# Improving a minibinder against a Trichonephila DEK C-terminal domain-containing protein

The target, a DEK C-terminal domain-containing protein from Trichonephila (possibly just one domain of it): MYKNALKEDLIRVVEDLDGTVESTDTIAKLKTKIEKSSTFESDPDFVKTLIQNCIDERVSRNEREATLEKQKVELA

The starting binder: SNELKEQVIEILEKMINVLKTAELEDIVEEVFILIREILKKIRHLPPPLKKRIANILVKQREAAKEPPSEEVKEELIKLAEEAIEVLRQ

Backbone model:
């Protein structure tokens, strides 16, 4: 379920589930918060969708930033 | 509730507007942001409706992984319109 998820992605998923994220939360704590949510209990496949969406958004953002950096260098 | 459905429809209409008006290179990030907003709201919908909308959003996410093009924009718009129709049933 968490394959390729970074701590950043888990933070966003906890927030999407209306959970509270603390600055001291570890990856293990974040996973526990996700797995204790009512949404996970009733619909774990939906939570898998939330996780994958956060991962894909991050990957897309990183690819766009890399493209813009290449364009900036080429114009210099 | 009907209020929740209307909120999701409003986000989908914003998505269609972005797809029609924004630069190709900007549409993908905006679509991902709006998909996240919709997912947050639909988790409270009745399970059959939630599943139908979630499946459409997954198709949008997969389409948005392709290089931006007018064909990708058209597919994302069609999927958003399909989701609106499902919500209005």
């Amino acid at each position: 379920m968490y394959k390729n998820a970074l701590k950043e992605d888990l933070i966003r998923v906890v927030e999407d589930l209306d959970g509270t994220v603390e600055s001291t939360d570890t990856i293990a704590k974040l996973k526990t918060k996700i797995e204790k949510s009512s949404t996970f209990e009733s619909d774990p496949d939906f939570v898998k969708t939330l996780i994958q969406n956060c991962i894909d958004e991050r990957v897309s953002r990183n690819e766009r930033e890399a493209t813009l950096e290449k364009q900036k260098v080429e114009l210099a | 509730s009907n209020e929740l459905k209307e909120q999701v429809i409003e986000i989908l209409e914003k998505m269609i507007n972005v797809l029609k008006t924004a630069e190709l290179e900007d549409i993908v990030e905006e679509v991902f942001i709006l998909i996240r907003e919709i997912l947050k709201k639909i988790r409270h919908l009745p399970p059959p409706l939630k599943k139908r909308i979630a499946n459409i959003l997954v198709k949008q996410r997969e389409a948005a992984k392709e290089p931006p093009s007018e064909e990708v924009k058209e597919e994302l718009i069609k999927l958003a319109e399909e989701a609106i129709e499902v919500l209005r049933q």

All structures and outcomes here are computed predictions, not laboratory measurements.

Mutant 1. Leu39→Lys + Arg43→Ile ranks far lower than the starting binder, which remains the incumbent. Binder Leu39 originally rests against the target's Phe46, Thr49, Leu50 and Asn53. Binder Arg43 forms a salt bridge with target Asp18, hydrogen-bonds to the Asp16 backbone and lies along Leu17, Thr39 and Phe46. The mutant cannot be placed reliably, plausibly because it puts a charge on a largely hydrophobic patch while removing a well-paired one.

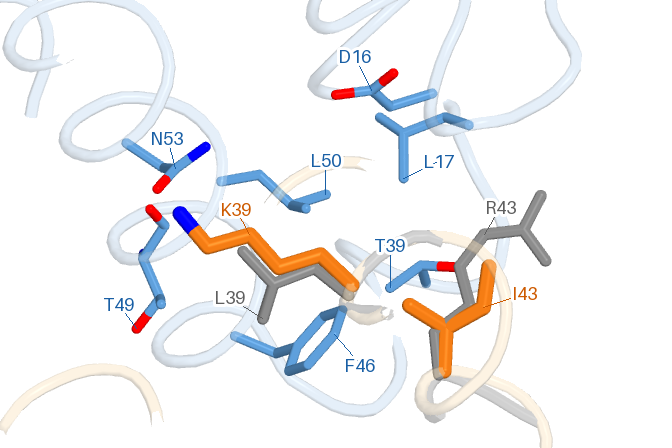
Arg43→Ile + Leu39→Lys laid onto the incumbent's pose near target Asp16, Phe46 and Leu50, with old side chains gray, new ones orange and target residues blue. The close-ups each come from a single predicted structure, whose polar contacts are dashed; a bond that most other predictions lack is treated as absent in the text.

Mutant 2. With Phe32→Leu + Ile33→Gly + Leu39→Thr + Arg61→Ala, predicted binding is reduced. Phe32 covers the target's Asp56, Glu57 and Ser60, whereas leucine reaches only Asp56. Thr39 hydrogen-bonds to target Asn53 but leaves Thr49, and Ala61 gives up the arginine's contacts with target Gln52, Asn53 and Asp56. Every side chain shrinks, so lost packing is a likely cause.

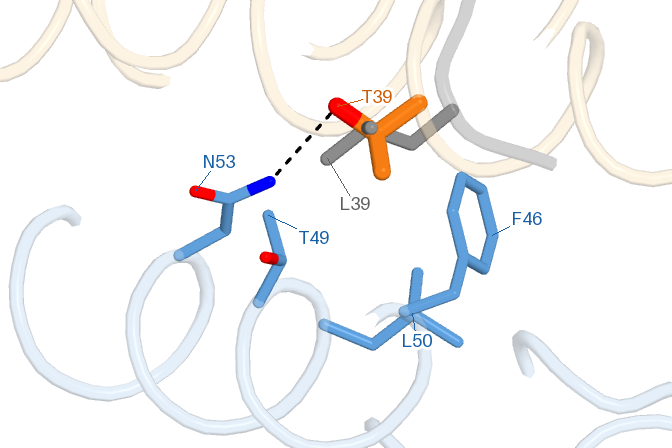
Leu39→Thr beside target Phe46, Thr49, Leu50 and Asn53.

Mutant 3. Arg36→Met + Leu39→Tyr + Lys40→Trp + Arg61→Tyr is predicted to be very harmful, and no dependable complex emerges. The binder loses the arginines that pair with target Glu15 and Asp16 (from position 36) and Asp56 (from position 61). The new aromatic rings may also crowd the interface.

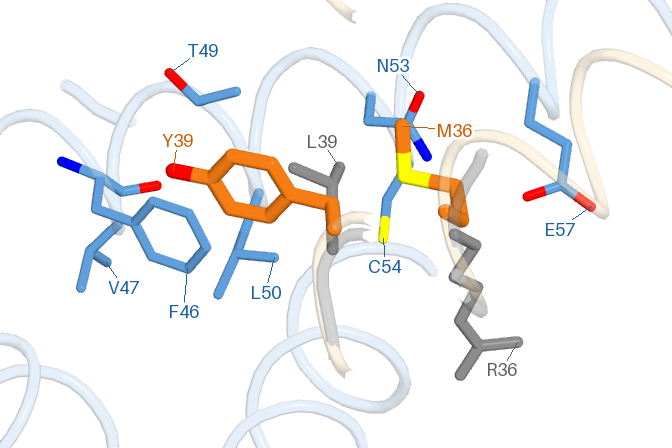
Arg36→Met + Leu39→Tyr laid onto the incumbent's pose near target Phe46, Leu50, Asn53 and Glu57.

Mutant 4. Ile42→Thr + Arg61→Val is predicted to be harmless, ranking about level, and the incumbent stays. Thr42 still touches target Phe46. Val61 keeps contact with target Asp56 but loses the salt bridge, while binder Lys40 gains one with Asp18. The arginine at binder position 61 therefore looks dispensable.

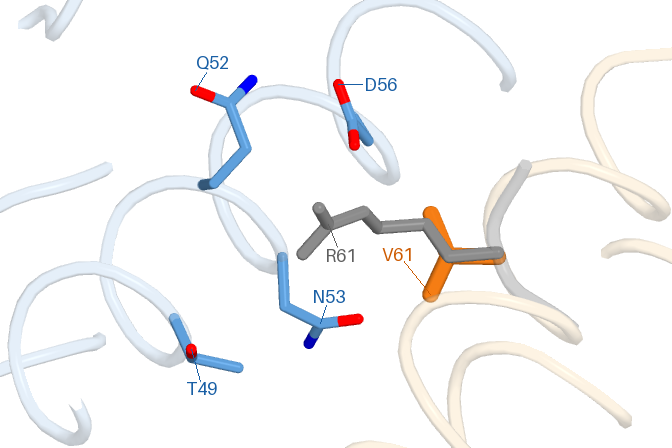
Arg61→Val beside target Gln52, Asn53 and Asp56.

Mutant 5. Glu29→Arg + Arg43→Tyr + Ala54→Pro + Lys65→Phe is far inferior by the score, with an uncertain binding mode. The replaced Glu29, Arg43 and Lys65 form salt bridges with target Arg64, Asp18 and Asp56, respectively, and none of the new residues can do so. Proline may also distort the binder's third helix, so blame cannot be assigned.

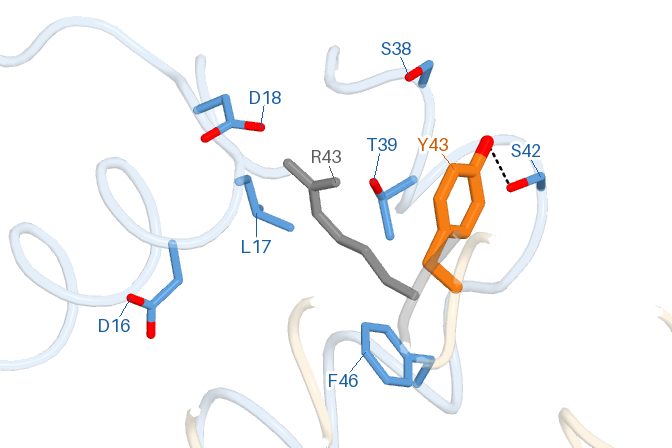
Arg43→Tyr near target Asp16, Leu17, Asp18, Thr39 and Phe46.

Mutant 6. For Arg61→Tyr + Lys65→Glu, predicted binding is sharply reduced and the binder finds no trustworthy position. Both original side chains pair with target Asp56. Since mutant 4 tolerates losing the arginine, the likelier problems are tyrosine's bulk or a glutamate facing that aspartate.

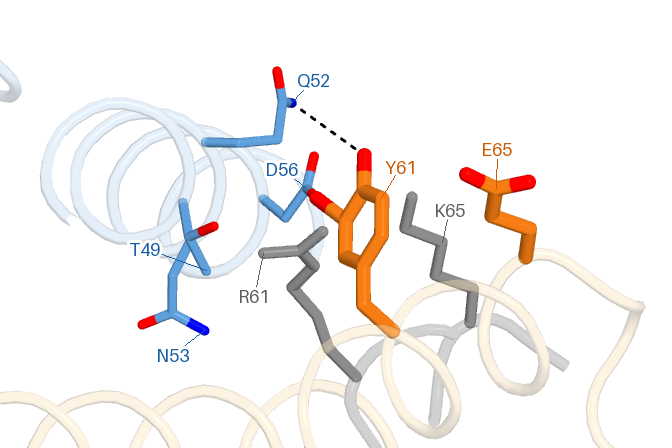
Arg61→Tyr + Lys65→Glu near target Gln52, Asn53 and Asp56.

Mutant 7. Lys40→Tyr + Arg43→Leu ranks lower than the incumbent. Tyr40 keeps the contact with target Asp16 and adds a hydrogen bond to Asp18. Leu43 still meets target Thr39 and Phe46 but loses Leu17, the Asp18 salt bridge and the bond to the Asp16 backbone. This site seems to suit both arginine's long stem and its charged tip.

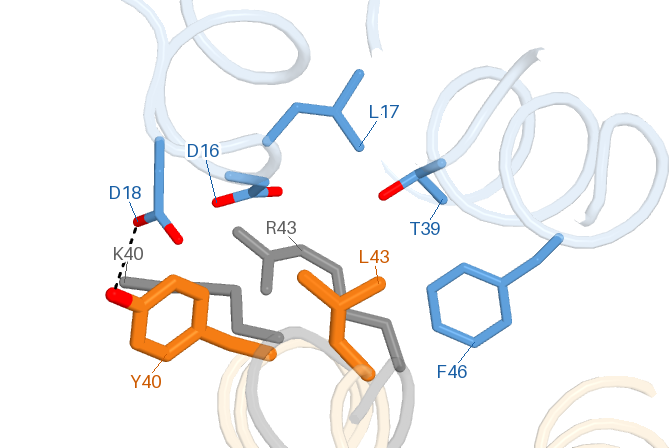
Arg43→Leu + Lys40→Tyr beside target Asp16, Asp18, Thr39 and Phe46.

Mutant 8. Glu29→Leu + Ile35→Asn is predicted to be very helpful and becomes the incumbent. On the binder's second helix, Leu29 trades a salt bridge with target Arg64 for packing against target Ser60 and Arg61. Position 35 only grazes target Asn53 before and after. Nearby, the Phe32 backbone gains a hydrogen bond to Asn53, and Ile33 settles against Glu57. Closer packing may outweigh an exposed ion pair, though neither substitution is tested alone.

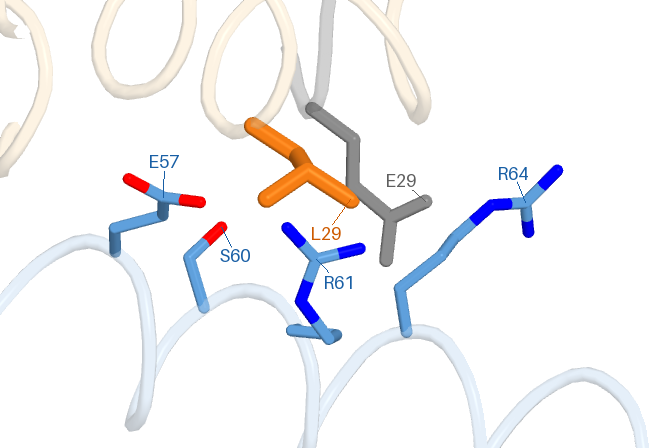
Glu29→Leu near target Ser60, Arg61 and Arg64.

Mutant 9. Glu25→Ala + Lys40→Arg leaves predicted binding essentially unchanged and is not kept. Ala25 largely withdraws from target Arg64, while Arg40 adds a salt bridge to the existing contact with target Asp16. The effects may cancel, or both may be small.

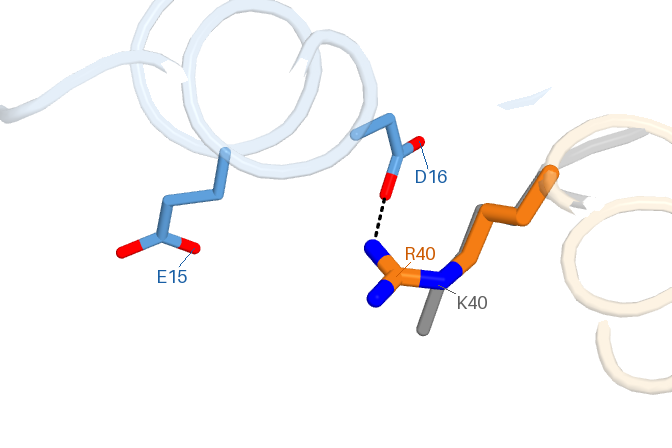
Lys40→Arg beside target Glu15 and Asp16.

Mutant 10. Ile33→Tyr + Leu39→Trp is inferior by the score. Tyr33 loses hold of target Glu57, and Trp39 touches the same target residues as leucine. The bond from the Phe32 backbone to target Asn53 also disappears, suggesting that the added bulk shifts the helix.

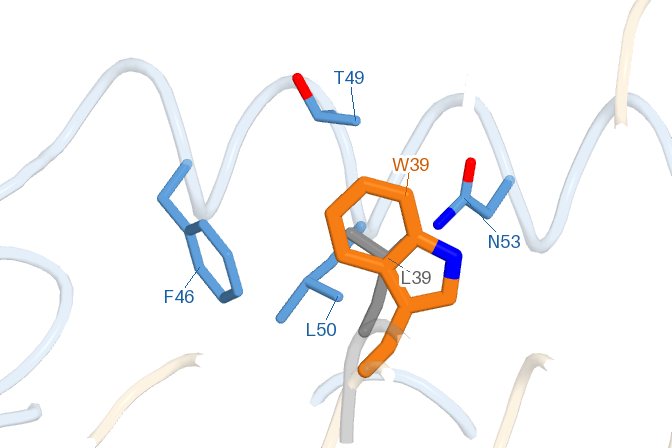
Leu39→Trp against target Phe46, Thr49, Leu50 and Asn53.

Mutant 11. Asp26→Glu + Phe32→Thr + Leu39→Asn + Lys40→Glu ranks far lower and yields no credible docked structure. Glu26 preserves the charge that pairs with target Arg64. However, small polar residues replace the binder's hydrophobic anchors at 32 and 39, and Glu40 brings negative charge toward target Asp16. Any of these could contribute.

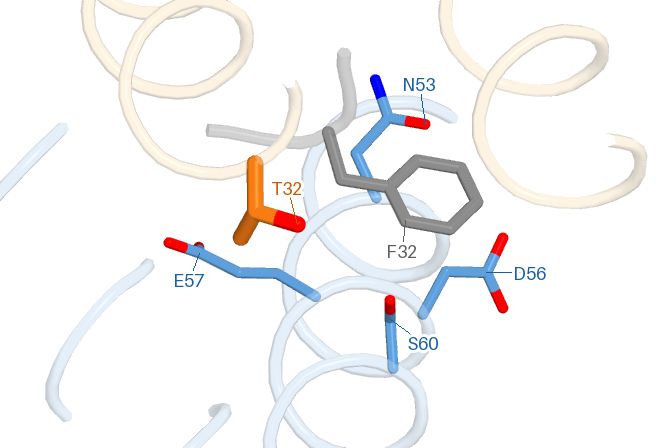
Phe32→Thr near target Asn53, Asp56, Glu57 and Ser60.

Mutant 12. With Val28→Pro + Lys73→Arg, predicted binding is improved, and this mutant takes over as incumbent. Position 28 only brushes target Ser60 with either residue, and position 73, on the fourth helix, makes no lasting contact. Binder Lys65 packs against target Asp56 again, while Glu25 leaves Arg64. These contacts do not clearly explain the gain.

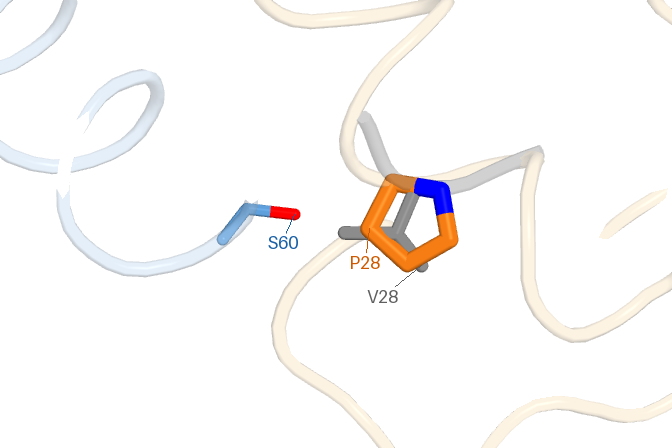
Val28→Pro near target Ser60.

Mutant 13. Leu29→Tyr + Lys65→His is predicted to be harmful. Tyr29 extends the packing on target Ser60 and Arg61 to Arg64 but loses the backbone hydrogen bond that Leu29 now makes to Ser60. The mostly neutral His65 offers target Asp56 a hydrogen bond in place of a salt bridge. Either loss may outweigh the wider contact.

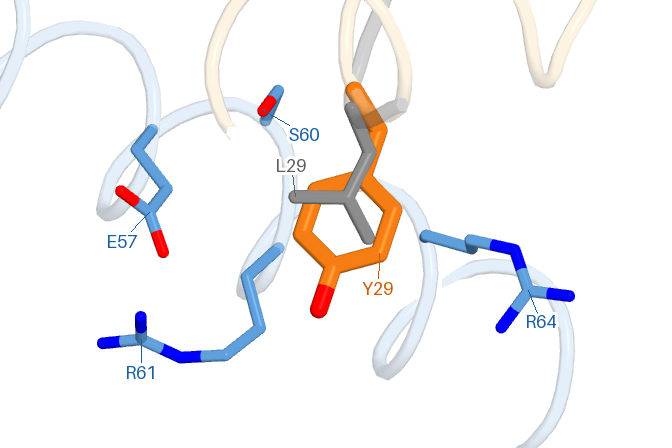
Leu29→Tyr beside target Ser60, Arg61 and Arg64.

Mutant 14. Pro28→Ser + Leu29→Asn + His44→Tyr + Lys65→Tyr is far inferior by the score. Ser28, like proline, scarcely meets the target. Asn29 retains the backbone bond to target Ser60 but no longer packs on Ser60 or Arg61, and Tyr65 almost leaves Asp56. A new hydrogen bond from Tyr44 to target Asp18 apparently cannot compensate.

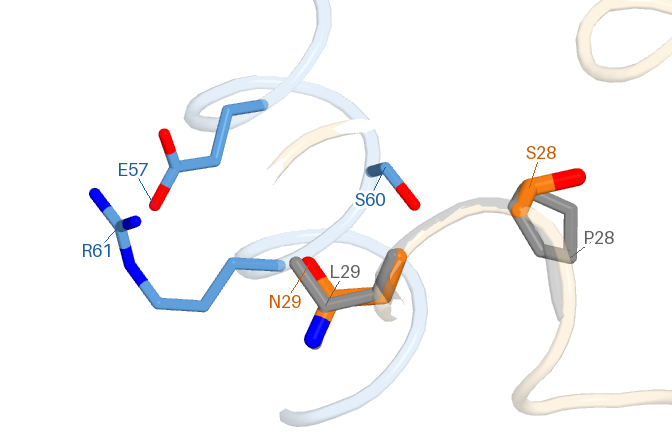
Leu29→Asn + Pro28→Ser near target Glu57, Ser60 and Arg61.

Mutant 15. Leu29→Thr + Phe32→Leu + Ile33→Tyr + Ile42→Met ranks lower. Thr29 adds hydrogen bonds to target Ser60, but neither it nor Leu32 packs against that serine. Tyr33 and Met42 keep their respective partners, target Glu57 and Phe46, while binder Arg43 slips away from Leu17 and Thr39. Extra hydrogen bonds again seem a poor exchange for packing.

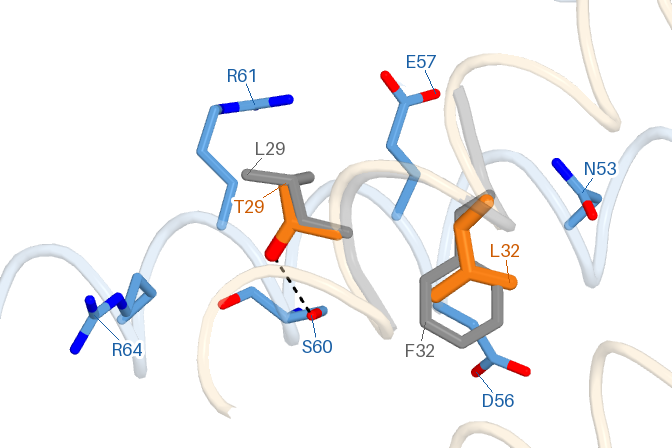
Phe32→Leu + Leu29→Thr beside target Asp56, Glu57, Ser60 and Arg61.

Mutant 16. Glu13→Gln + Ile33→Lys + Leu45→Phe + Arg61→Met is superior by the score and becomes the incumbent. Met61 lies against target Gln52 and Asn53, leaving Asp56 to binder Lys65, and Val58 gains contact with target Thr49. Lys33 packs on target Glu57, whose charge it may complement, although Leu29 loses its packing on Ser60. Positions 13 and 45 have no persistent target contact before or after. No single substitution can be credited.

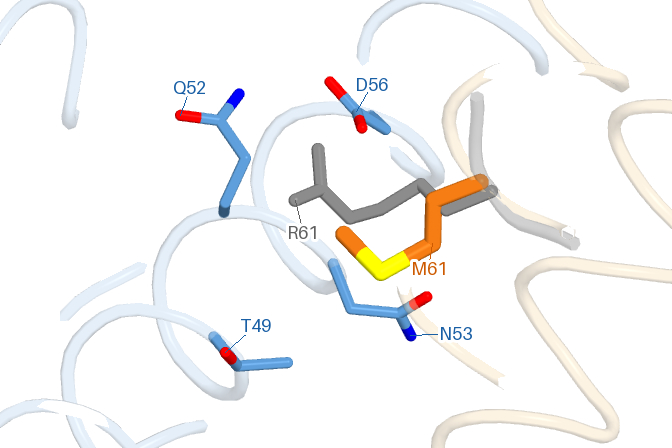
Arg61→Met beside target Thr49, Gln52, Asn53 and Asp56.

The best design combines the substitutions of mutants 8, 12 and 16, ranks far higher than the start and has a confidently predicted interface: SNELKEQVIEILQKMINVLKTAELEDIPLEVFKLNREILKKIRHFPPPLKKRIANILVKQMEAAKEPPSEEVREELIKLAEEAIEVLRQ

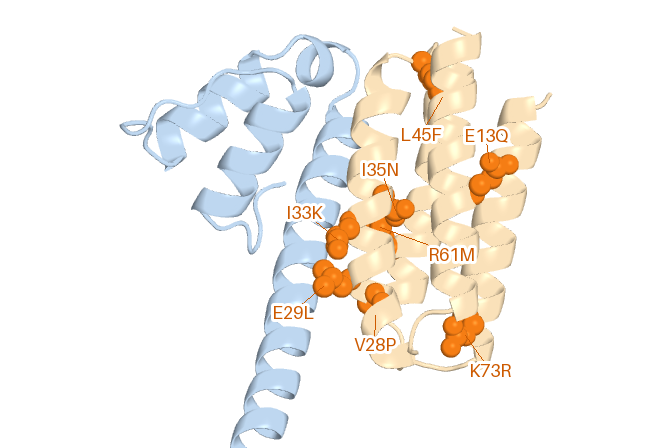
The whole final complex, with the target pale blue, the binder pale orange and side chains that differ from the start as orange spheres.

The predictions favor a binder whose second helix offers well-fitted hydrophobic side chains: Leu39 on the target's Phe46 and Leu50 patch, Phe32 across Asp56, Glu57 and Ser60, and Leu29 against target Arg61. Around these, they favor complementary charges: binder Arg36 and a basic residue at 40 near target Asp16, Arg43 at Asp18, Lys50 at Asp43, Lys65 at Asp56 and Asp26 at Arg64. Binder position 61 accepts valine or methionine, and position 42 accepts threonine.

They disfavor replacing Phe32, Leu39, Arg43 or Lys65, swapping Leu29 for a polar or aromatic residue, placing tyrosine at 33 or 61, and pointing acidic side chains toward target Asp16 or Asp56. Because substitutions always come in groups, each preference is an inference about that position.